Biochemist: The target is antibiotic biosynthesis monooxygenase: MHAVIVSFTPQQGCADRLEALLLRQASDSLEKERHCQRFDVVRLRNENTFVLYELYRDEDAFRWHLETDHFHAFDQKSAPLVAEKKVLQGDLRQA

The starting nanobody, numbered sequentially like the target, is: QVQLQESGGGLVQPGGSLRLSCAASGTTSNTFIHGWYRQAPGKERELVASIRFNGELNYAESVEGRFTISRDNVKNTLYLQMNSLKPEDTAMYYCRDPLFGSWGQGTQVTVSS

Structure prediction before any mutation:
């Protein structure tokens, strides 16, 4: 399975707004994408950072995710709220 | 990570035109540069125009009819044609890769007499 790990650092004062968008994106992806198998949203303690853990059947399923209406809506609304985003991709070896 | 480089900004009179370009370098195999944003001093960065993978276009109301976003799929380069420029279009313009959340350093557009 294709794993995607994302961190978001919100802009100052934007954490609650960003969280709402992240939770909606997680819900939309799990509901509307046949091959999105996991979409966890973690708000780190004592840090201004969210970490996402996403699982897709394969890399093509992740590419499909990037083409959805709900991803584009999320990206447009969240872009001004994010100071920093980091993305790691890999293969799940042990669940 | 991907690096984005905007170009084509400058000083122009009201009513003038500019064409912005955005090119990506580095690891770009999974990316699609999809949108132009702008930021005026003291304001939040705002979406100006976007193009989806399926070709659907979206424009901010303030620029609709004056700006055109396009993409050269061969060069993987995003363009913004800006016509009938107004002083309120003065801003730093950025392109964005939503996969990596990357921004370039921006290109300044200044519209003044």
């Amino acid at each position: 399975m294709h794993a995607v790990i994302v961190s978001f650092t919100p802009q100052q004062g934007c954490a609650d707004r960003l969280e709402a968008l992240l939770l909606r994106q997680a819900s939309d992806s799990l509901e509307k994408e046949r091959h999105c198998q996991r979409f966890d949203v973690v708000r780190l303690r004592n840090e201004n950072t969210f970490v996402l853990y996403e699982l897709y059947r394969d890399e093509d399923a992740f590419r499909w995710h990037l083409e959805t209406d709900h991803f584009h809506a999320f990206d447009q609304k969240s872009a001004p709220l994010v100071a920093e985003k980091k993305v790691l991709q890999g293969d799940l070896r042990q669940a | 990570q991907v690096q984005l480089q905007e170009s084509g900004g400058g000083l122009v009179q009201p009513g003038g035109s500019l064409r912005l370009s955005c090119a990506a370098s580095g690891t770009t195999s999974n990316t699609f540069i999809h949108g132009w944003y702008r930021q005026a001093p003291g304001k939040e960065r705002e979406l100006v125009a976007s193009i989806r993978f399926n070709g659907e276009l979206n424009y901010a109301e303030s620029v609709e009819g004056r700006f055109t976003i396009s993409r050269d799929n061969v060069k993987n380069t995003l363009y913004l044609q800006m016509n009938s420029l107004k002083p309120e279009d003065t801003a730093m313009y950025y392109c964005r890769d939503p996969l990596f959340g990357s921004w370039g350093q921006g290109t300044q557009v200044t519209v003044s007499s």

Structural biologist: All structures and binding outcomes here are computed predictions, so experiments could tell a different story.

Biochemist: What do the nanobody edits R52Y and F100L do?

Structural biologist: Predicted affinity is lower, so the starting nanobody remains the parent sequence, on which further edits are made. Binding loop CDR2 loses a positive charge and CDR3 an aromatic ring. Neither version can be placed reliably on the target, so contacts cannot explain the drop.

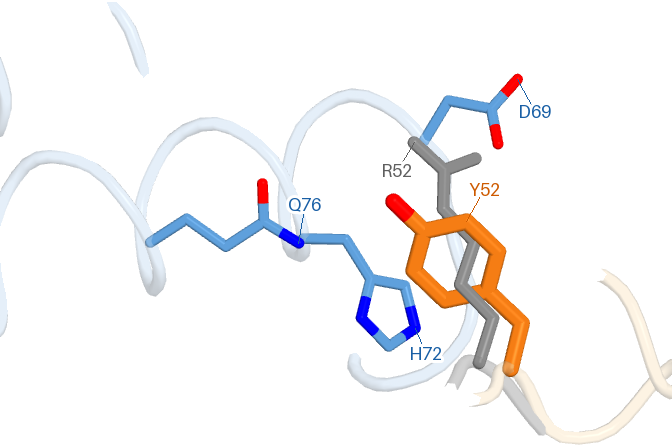
R52Y near target Asp69, His72 and Gln76, with the old side chain gray, the new one orange and target residues blue. Only one of the repeated predictions is pictured each time, with dashes for its possible hydrogen bonds; the text counts only contacts that most of the models share.

Biochemist: How about N58I with F100V?

Structural biologist: This design has lower predicted affinity and is set aside. It puts branched hydrophobic side chains in place of a polar amide in CDR2 and a ring in CDR3. How the nanobody docks is still uncertain, leaving the cause open.

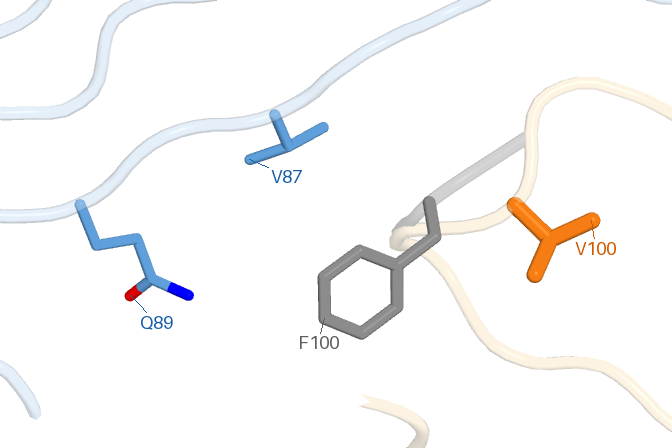
F100V with target Val87 and Gln89.

Biochemist: And N54S with P98S?

Structural biologist: Predicted affinity is higher, and both edits enter the parent sequence. A credible binding arrangement emerges, with Ser54 in CDR2 grazing target Glu67 and Ser98 in CDR3 brushing target Phe71 and Lys85. Replacing proline frees the backbone and may let CDR3 settle against the target, though either edit could be responsible.

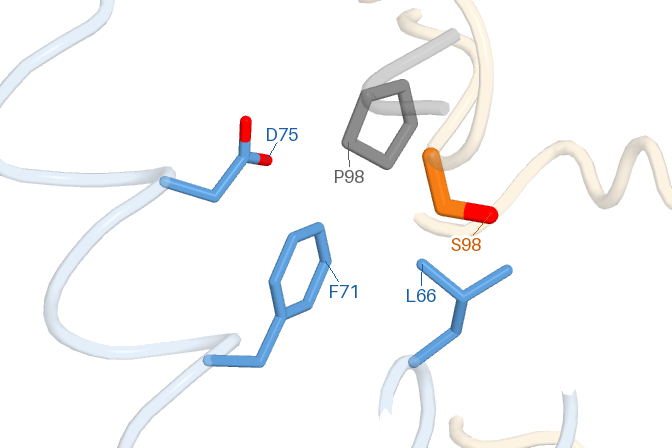
P98S with target Leu66, Phe71 and Asp75.

Biochemist: What happens with L99V and F100P?

Structural biologist: Predicted affinity is much lower. In the parent sequence, Leu99 rests against target Phe62 and makes a backbone hydrogen bond to target Lys85, while Phe100 covers target Val87. The edited design has no dependable placement. Valine's shorter reach and proline's restricted backbone may spoil this hydrophobic fit, and neither is kept.

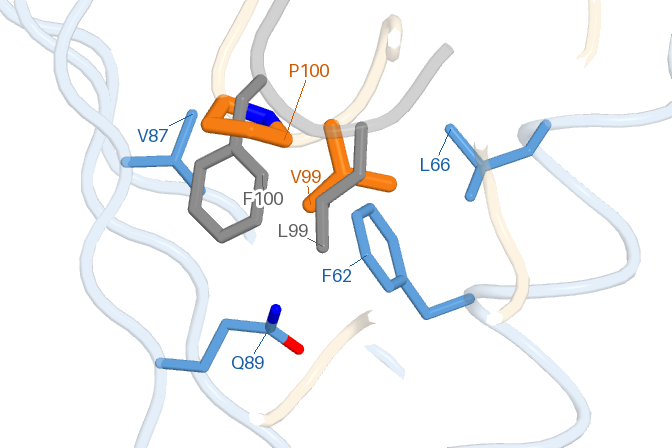
L99V and F100P with target Phe62, Leu66, Val87 and Gln89.

Biochemist: How does S54H with G101H fare?

Structural biologist: It gives far lower predicted affinity, so the parent sequence stands. Ser54 and Gly101 only skim target Glu67 and Lys85, respectively, yet with histidines there the docking becomes uncertain. The rings may crowd the interface or reshape the loops, but their effects cannot be separated.

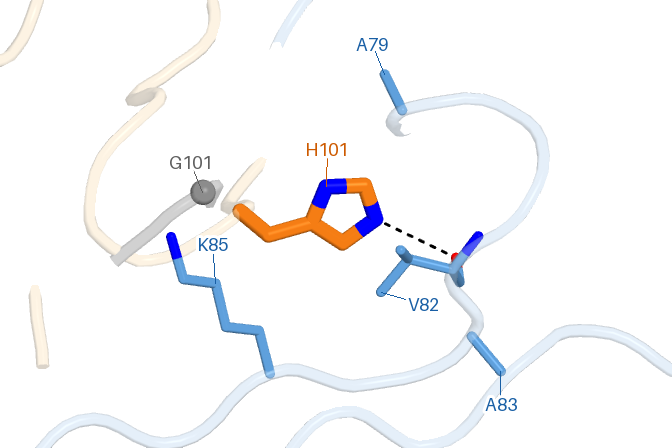
G101H with target Ala79, Val82, Ala83 and Lys85.

Biochemist: What about R96S alone?

Structural biologist: Predicted affinity is lower, and Arg96 stays. This CDR3 residue forms a salt bridge with Asp75 and lies against Ala79, both on a helical part of the target. With serine, no reliable complex emerges. This single edit suggests that arginine's reach and positive charge help anchor the nanobody.

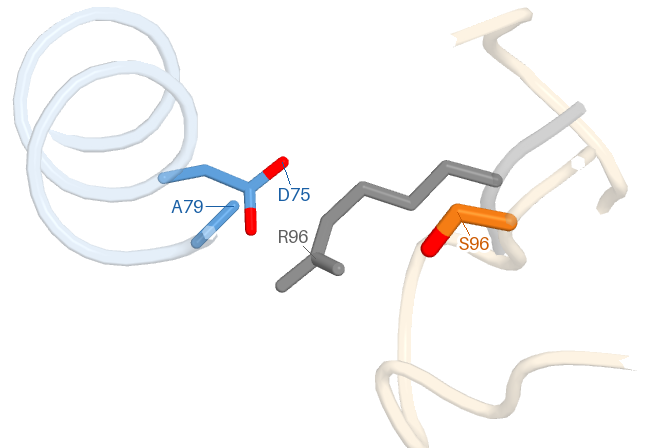
R96S with target Asp75 and Ala79.

Biochemist: Suppose we combine F32A, S54K, R96K and F100P.

Structural biologist: Predicted affinity is much lower, and all four are discarded. In the parent sequence, Phe32 in CDR1 has no consistent partner, while Ser54, Arg96 and Phe100 meet target Glu67, Asp75 and Val87, respectively. The edited nanobody finds no convincing position. Lysine preserves the charge at 96, but that does not appear sufficient alongside the other changes.

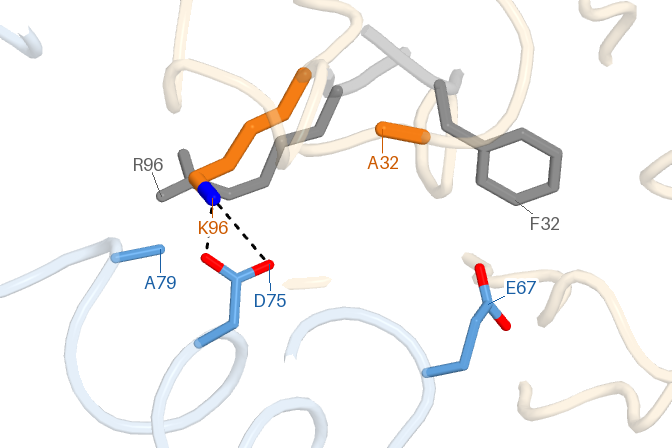
R96K and F32A with target Glu67, Asp75 and Ala79.

Biochemist: What does F53G do by itself?

Structural biologist: Predicted affinity is much higher, making this the parent sequence. Position 53 in CDR2 gives up its ring's contact with target Glu67 but keeps its backbone hydrogen bond there, and Ser54 adds another. In the framework, Tyr37 now meets target Ala79 and Glu44 forms a salt bridge with target Arg17, although binder Asn30 loses a hydrogen bond to target Arg63. Glycine's small size and flexibility probably let the whole nanobody seat better.

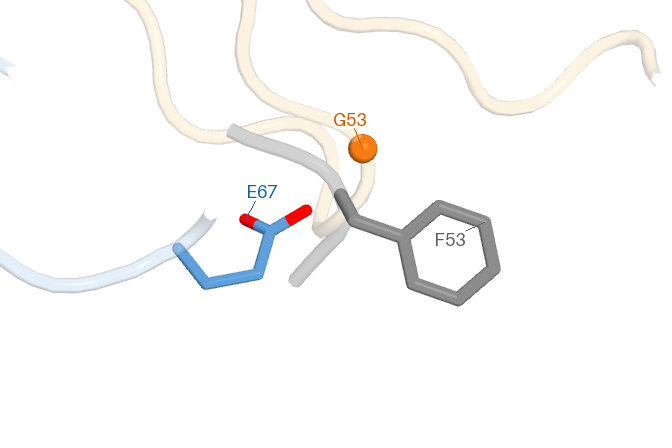
F53G with target Glu67.

Biochemist: And S50V together with S54P?

Structural biologist: That pair gives far lower predicted affinity and is dropped. Ser50 hydrogen bonds to target His72, and Ser54 to target Glu67 through both backbone and side chain. After the edits, the binding arrangement is unclear. Both hydroxyls disappear, and proline has no backbone NH to donate, so lost hydrogen bonding is a plausible cause.

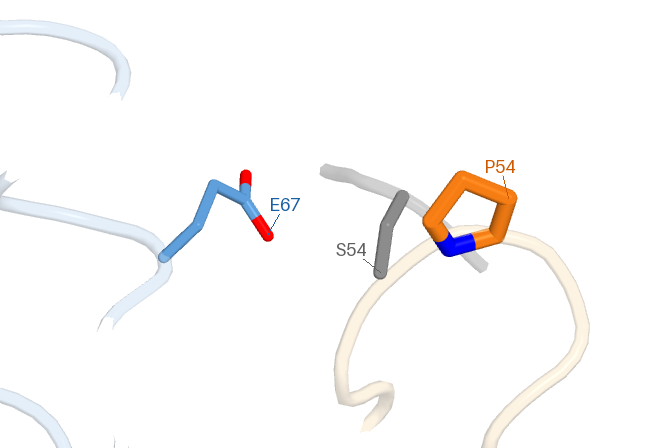
S54P, laid onto the earlier design's pose, with target Glu67.

Biochemist: What comes of F32Y and G53K?

Structural biologist: Predicted affinity is about the same, so the parent sequence is retained. Unlike Phe32, Tyr32 lies against target Leu66 and Glu67 and hydrogen bonds to the latter, while Arg52 gains packing with target Asp69. However, Lys53 rests on Glu67 without glycine's backbone bond, and Ser54 loses its bonds to that residue. The gains and losses seem to cancel.

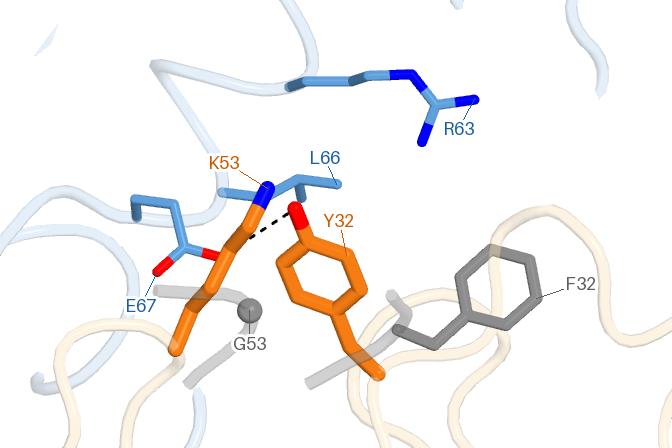
F32Y and G53K with target Arg63, Leu66 and Glu67.

Biochemist: How about I33G with N58D?

Structural biologist: This design has higher predicted affinity and becomes the parent sequence. Asn58 only brushes target His72 and Gln76, whereas Asp58 hydrogen bonds to Gln76, whose amide is a natural partner for a carboxylate. Meanwhile, binder positions 33 and 99 both lose contact with target Leu66. The new bond or a more flexible CDR1 may outweigh that loss.

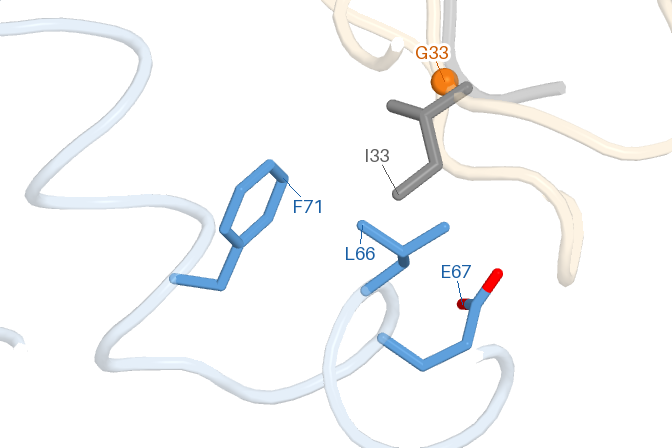
I33G with target Leu66, Glu67 and Phe71.

Biochemist: What about R52K, G53H, D58F and F100V together?

Structural biologist: Predicted affinity is much lower, and none carries forward. Lys52 keeps arginine's contacts with target Glu67, Asp69 and His72, and His53 keeps the backbone bond to Glu67 while adding packing. But Phe58 leans on target Gln76 without a hydrogen bond, and Val100 scarcely reaches target Val87. Binder Arg96 also comes close to the positive target Lys85. These costs may exceed any benefit from Phe32 newly meeting target Arg63.

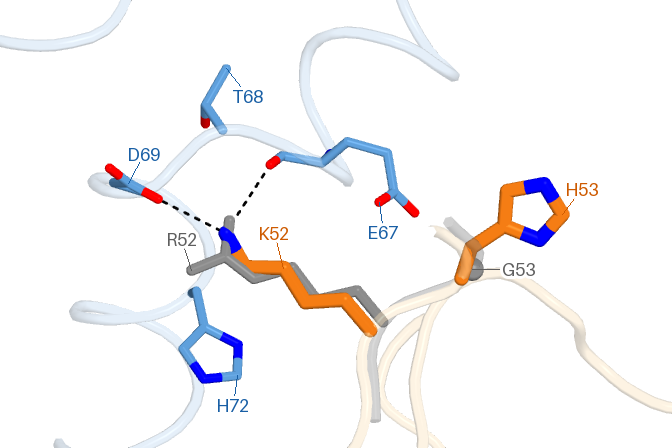
R52K and G53H with target Glu67, Thr68, Asp69 and His72.

Biochemist: What is the effect of S98T and G101N?

Structural biologist: Far lower predicted affinity, leaving the parent sequence unchanged. Ser98 by now hydrogen bonds to target Asp75. Thr98 merely presses against it, while keeping the contacts with target Phe71 and Lys85. Asn101 sits against Lys85, which glycine only grazes. The missing bond and added bulk may distort CDR3, though the contacts alone hardly explain so large a drop.

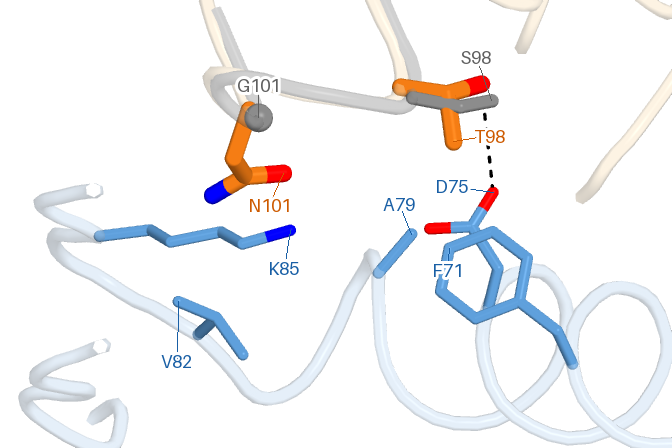
S98T and G101N with target Phe71, Asp75, Ala79, Val82 and Lys85.

Biochemist: And H34F with E56K?

Structural biologist: Predicted affinity is higher, and both join the parent sequence. Glu56 in CDR2 holds a negative charge near target Asp69, and Lys56 turns that repulsion into a salt bridge. Thr31 and Asp58 gain packing with target Arg63 and His72, respectively, while Ser98 loses its hydrogen bonds. Charge reversal is an appealing explanation, but position 34, with no lasting target contact either way, could contribute indirectly.

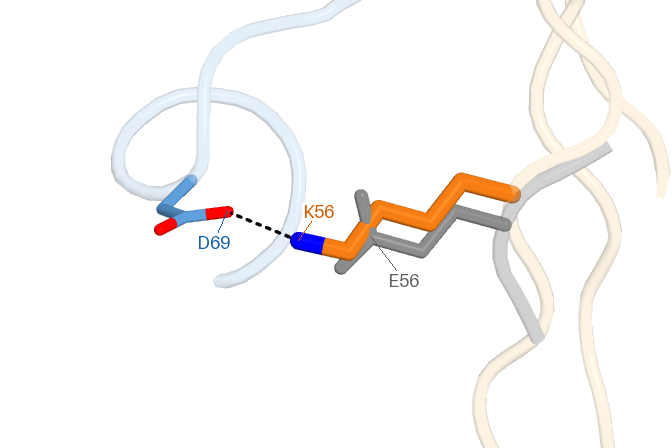
E56K with target Asp69.

Biochemist: How do R96G and L99I turn out?

Structural biologist: They give much lower predicted affinity and are not kept. Gly96 loses arginine's hold on target Asp75 and Ala79, and framework Trp103 also leaves Ala79. Ile99 still touches target Leu66 but trades Phe62 for Phe71. Ser98 regains its hydrogen bonds and Phe32 meets Leu66, apparently without compensating. This agrees with R96S, although isoleucine may share the blame.

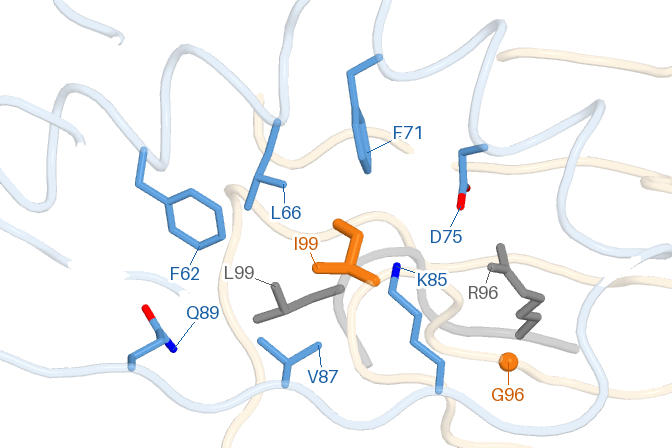
L99I and R96G with target Phe62, Leu66, Phe71, Asp75, Lys85, Val87 and Gln89.

Biochemist: What happens with S50G, R52Y, S54F and D58S?

Structural biologist: Predicted affinity is lower, so the parent sequence holds. Tyr52 hydrogen bonds to target Asp75 and Gln76 but gives up arginine's salt bridge to Asp69 and bond to the Glu67 backbone. Phe54 replaces serine's bonds to Glu67 with simple packing. Ser58 bonds to Gln76 instead of resting on target His72, and position 50 remains marginal. A poorer match to the acidic patch may explain the result.

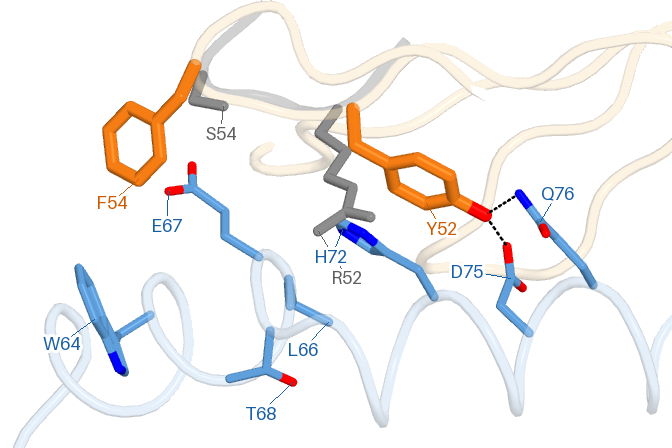
R52Y and S54F with target Trp64, Leu66, Glu67, Thr68, His72, Asp75 and Gln76.

Biochemist: What about T28A, S29I, F32Y and F100Y?

Structural biologist: Predicted affinity is higher, and all four are kept. Positions 28 and 29 in CDR1 make no persistent contact before or after. Like the phenylalanines they replace, Tyr32 skims target Leu66 and Tyr100 covers target Val87. Elsewhere, Ser98 recovers its hydrogen bonds to target Asp75 and Lys85, Arg52 settles against target Glu67, and Thr31 leaves target Arg63. The benefit may come from loop positioning, with no single edit identifiable as its source.

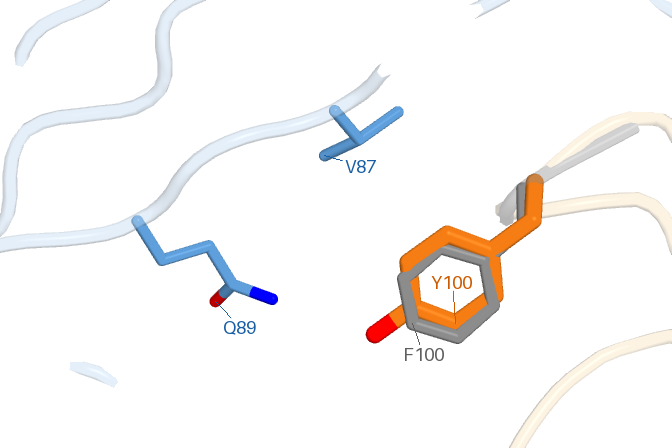
F100Y with target Val87 and Gln89.

Biochemist: Which design is best overall?

Structural biologist: That one, with a confidently modelled interface and much higher predicted affinity than the start. It carries T28A, S29I, F32Y, I33G, H34F, F53G, N54S, E56K, N58D, P98S and F100Y.

Its sequence is: QVQLQESGGGLVQPGGSLRLSCAASGTAINTYGFGWYRQAPGKERELVASIRGSGKLDYAESVEGRFTISRDNVKNTLYLQMNSLKPEDTAMYYCRDSLYGSWGQGTQVTVSS

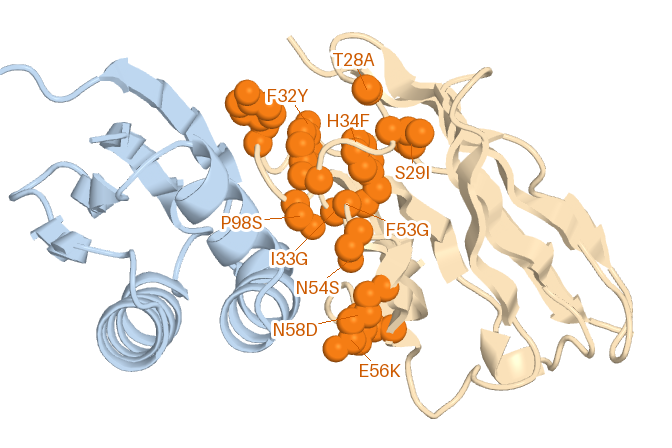
The whole final complex, with the target pale blue, the binder pale orange and side chains that differ from the start as orange spheres.

Biochemist: So what does this target want from a binder?

Structural biologist: The predictions favor a CDR2 that complements the target's acidic Glu67 and Asp69. Positive Arg52 and Lys56 pair with Asp69, while small Gly53 and Ser54 hydrogen bond to Glu67.

In CDR3, they favor a long, positive Arg96 and a small, polar Ser98 facing target Asp75, with backbone bonds from positions 98 and 99 to target Lys85. Hydrophobic Leu99 fits against target Phe62 and Leu66, and an aromatic ring at 100 covers target Val87. The framework completes the surface, with Tyr37 and Trp103 on target Ala79, Leu47 on target Gln76, and Glu44 paired with target Arg17.

The clearest predicted liabilities, each isolated by a single edit, are phenylalanine at 53 and serine in place of Arg96. Designs with combined edits also argue against proline or bulky residues at 54, a negative charge at 56, extra bulk at 98 or 101, and losing the ring at 100.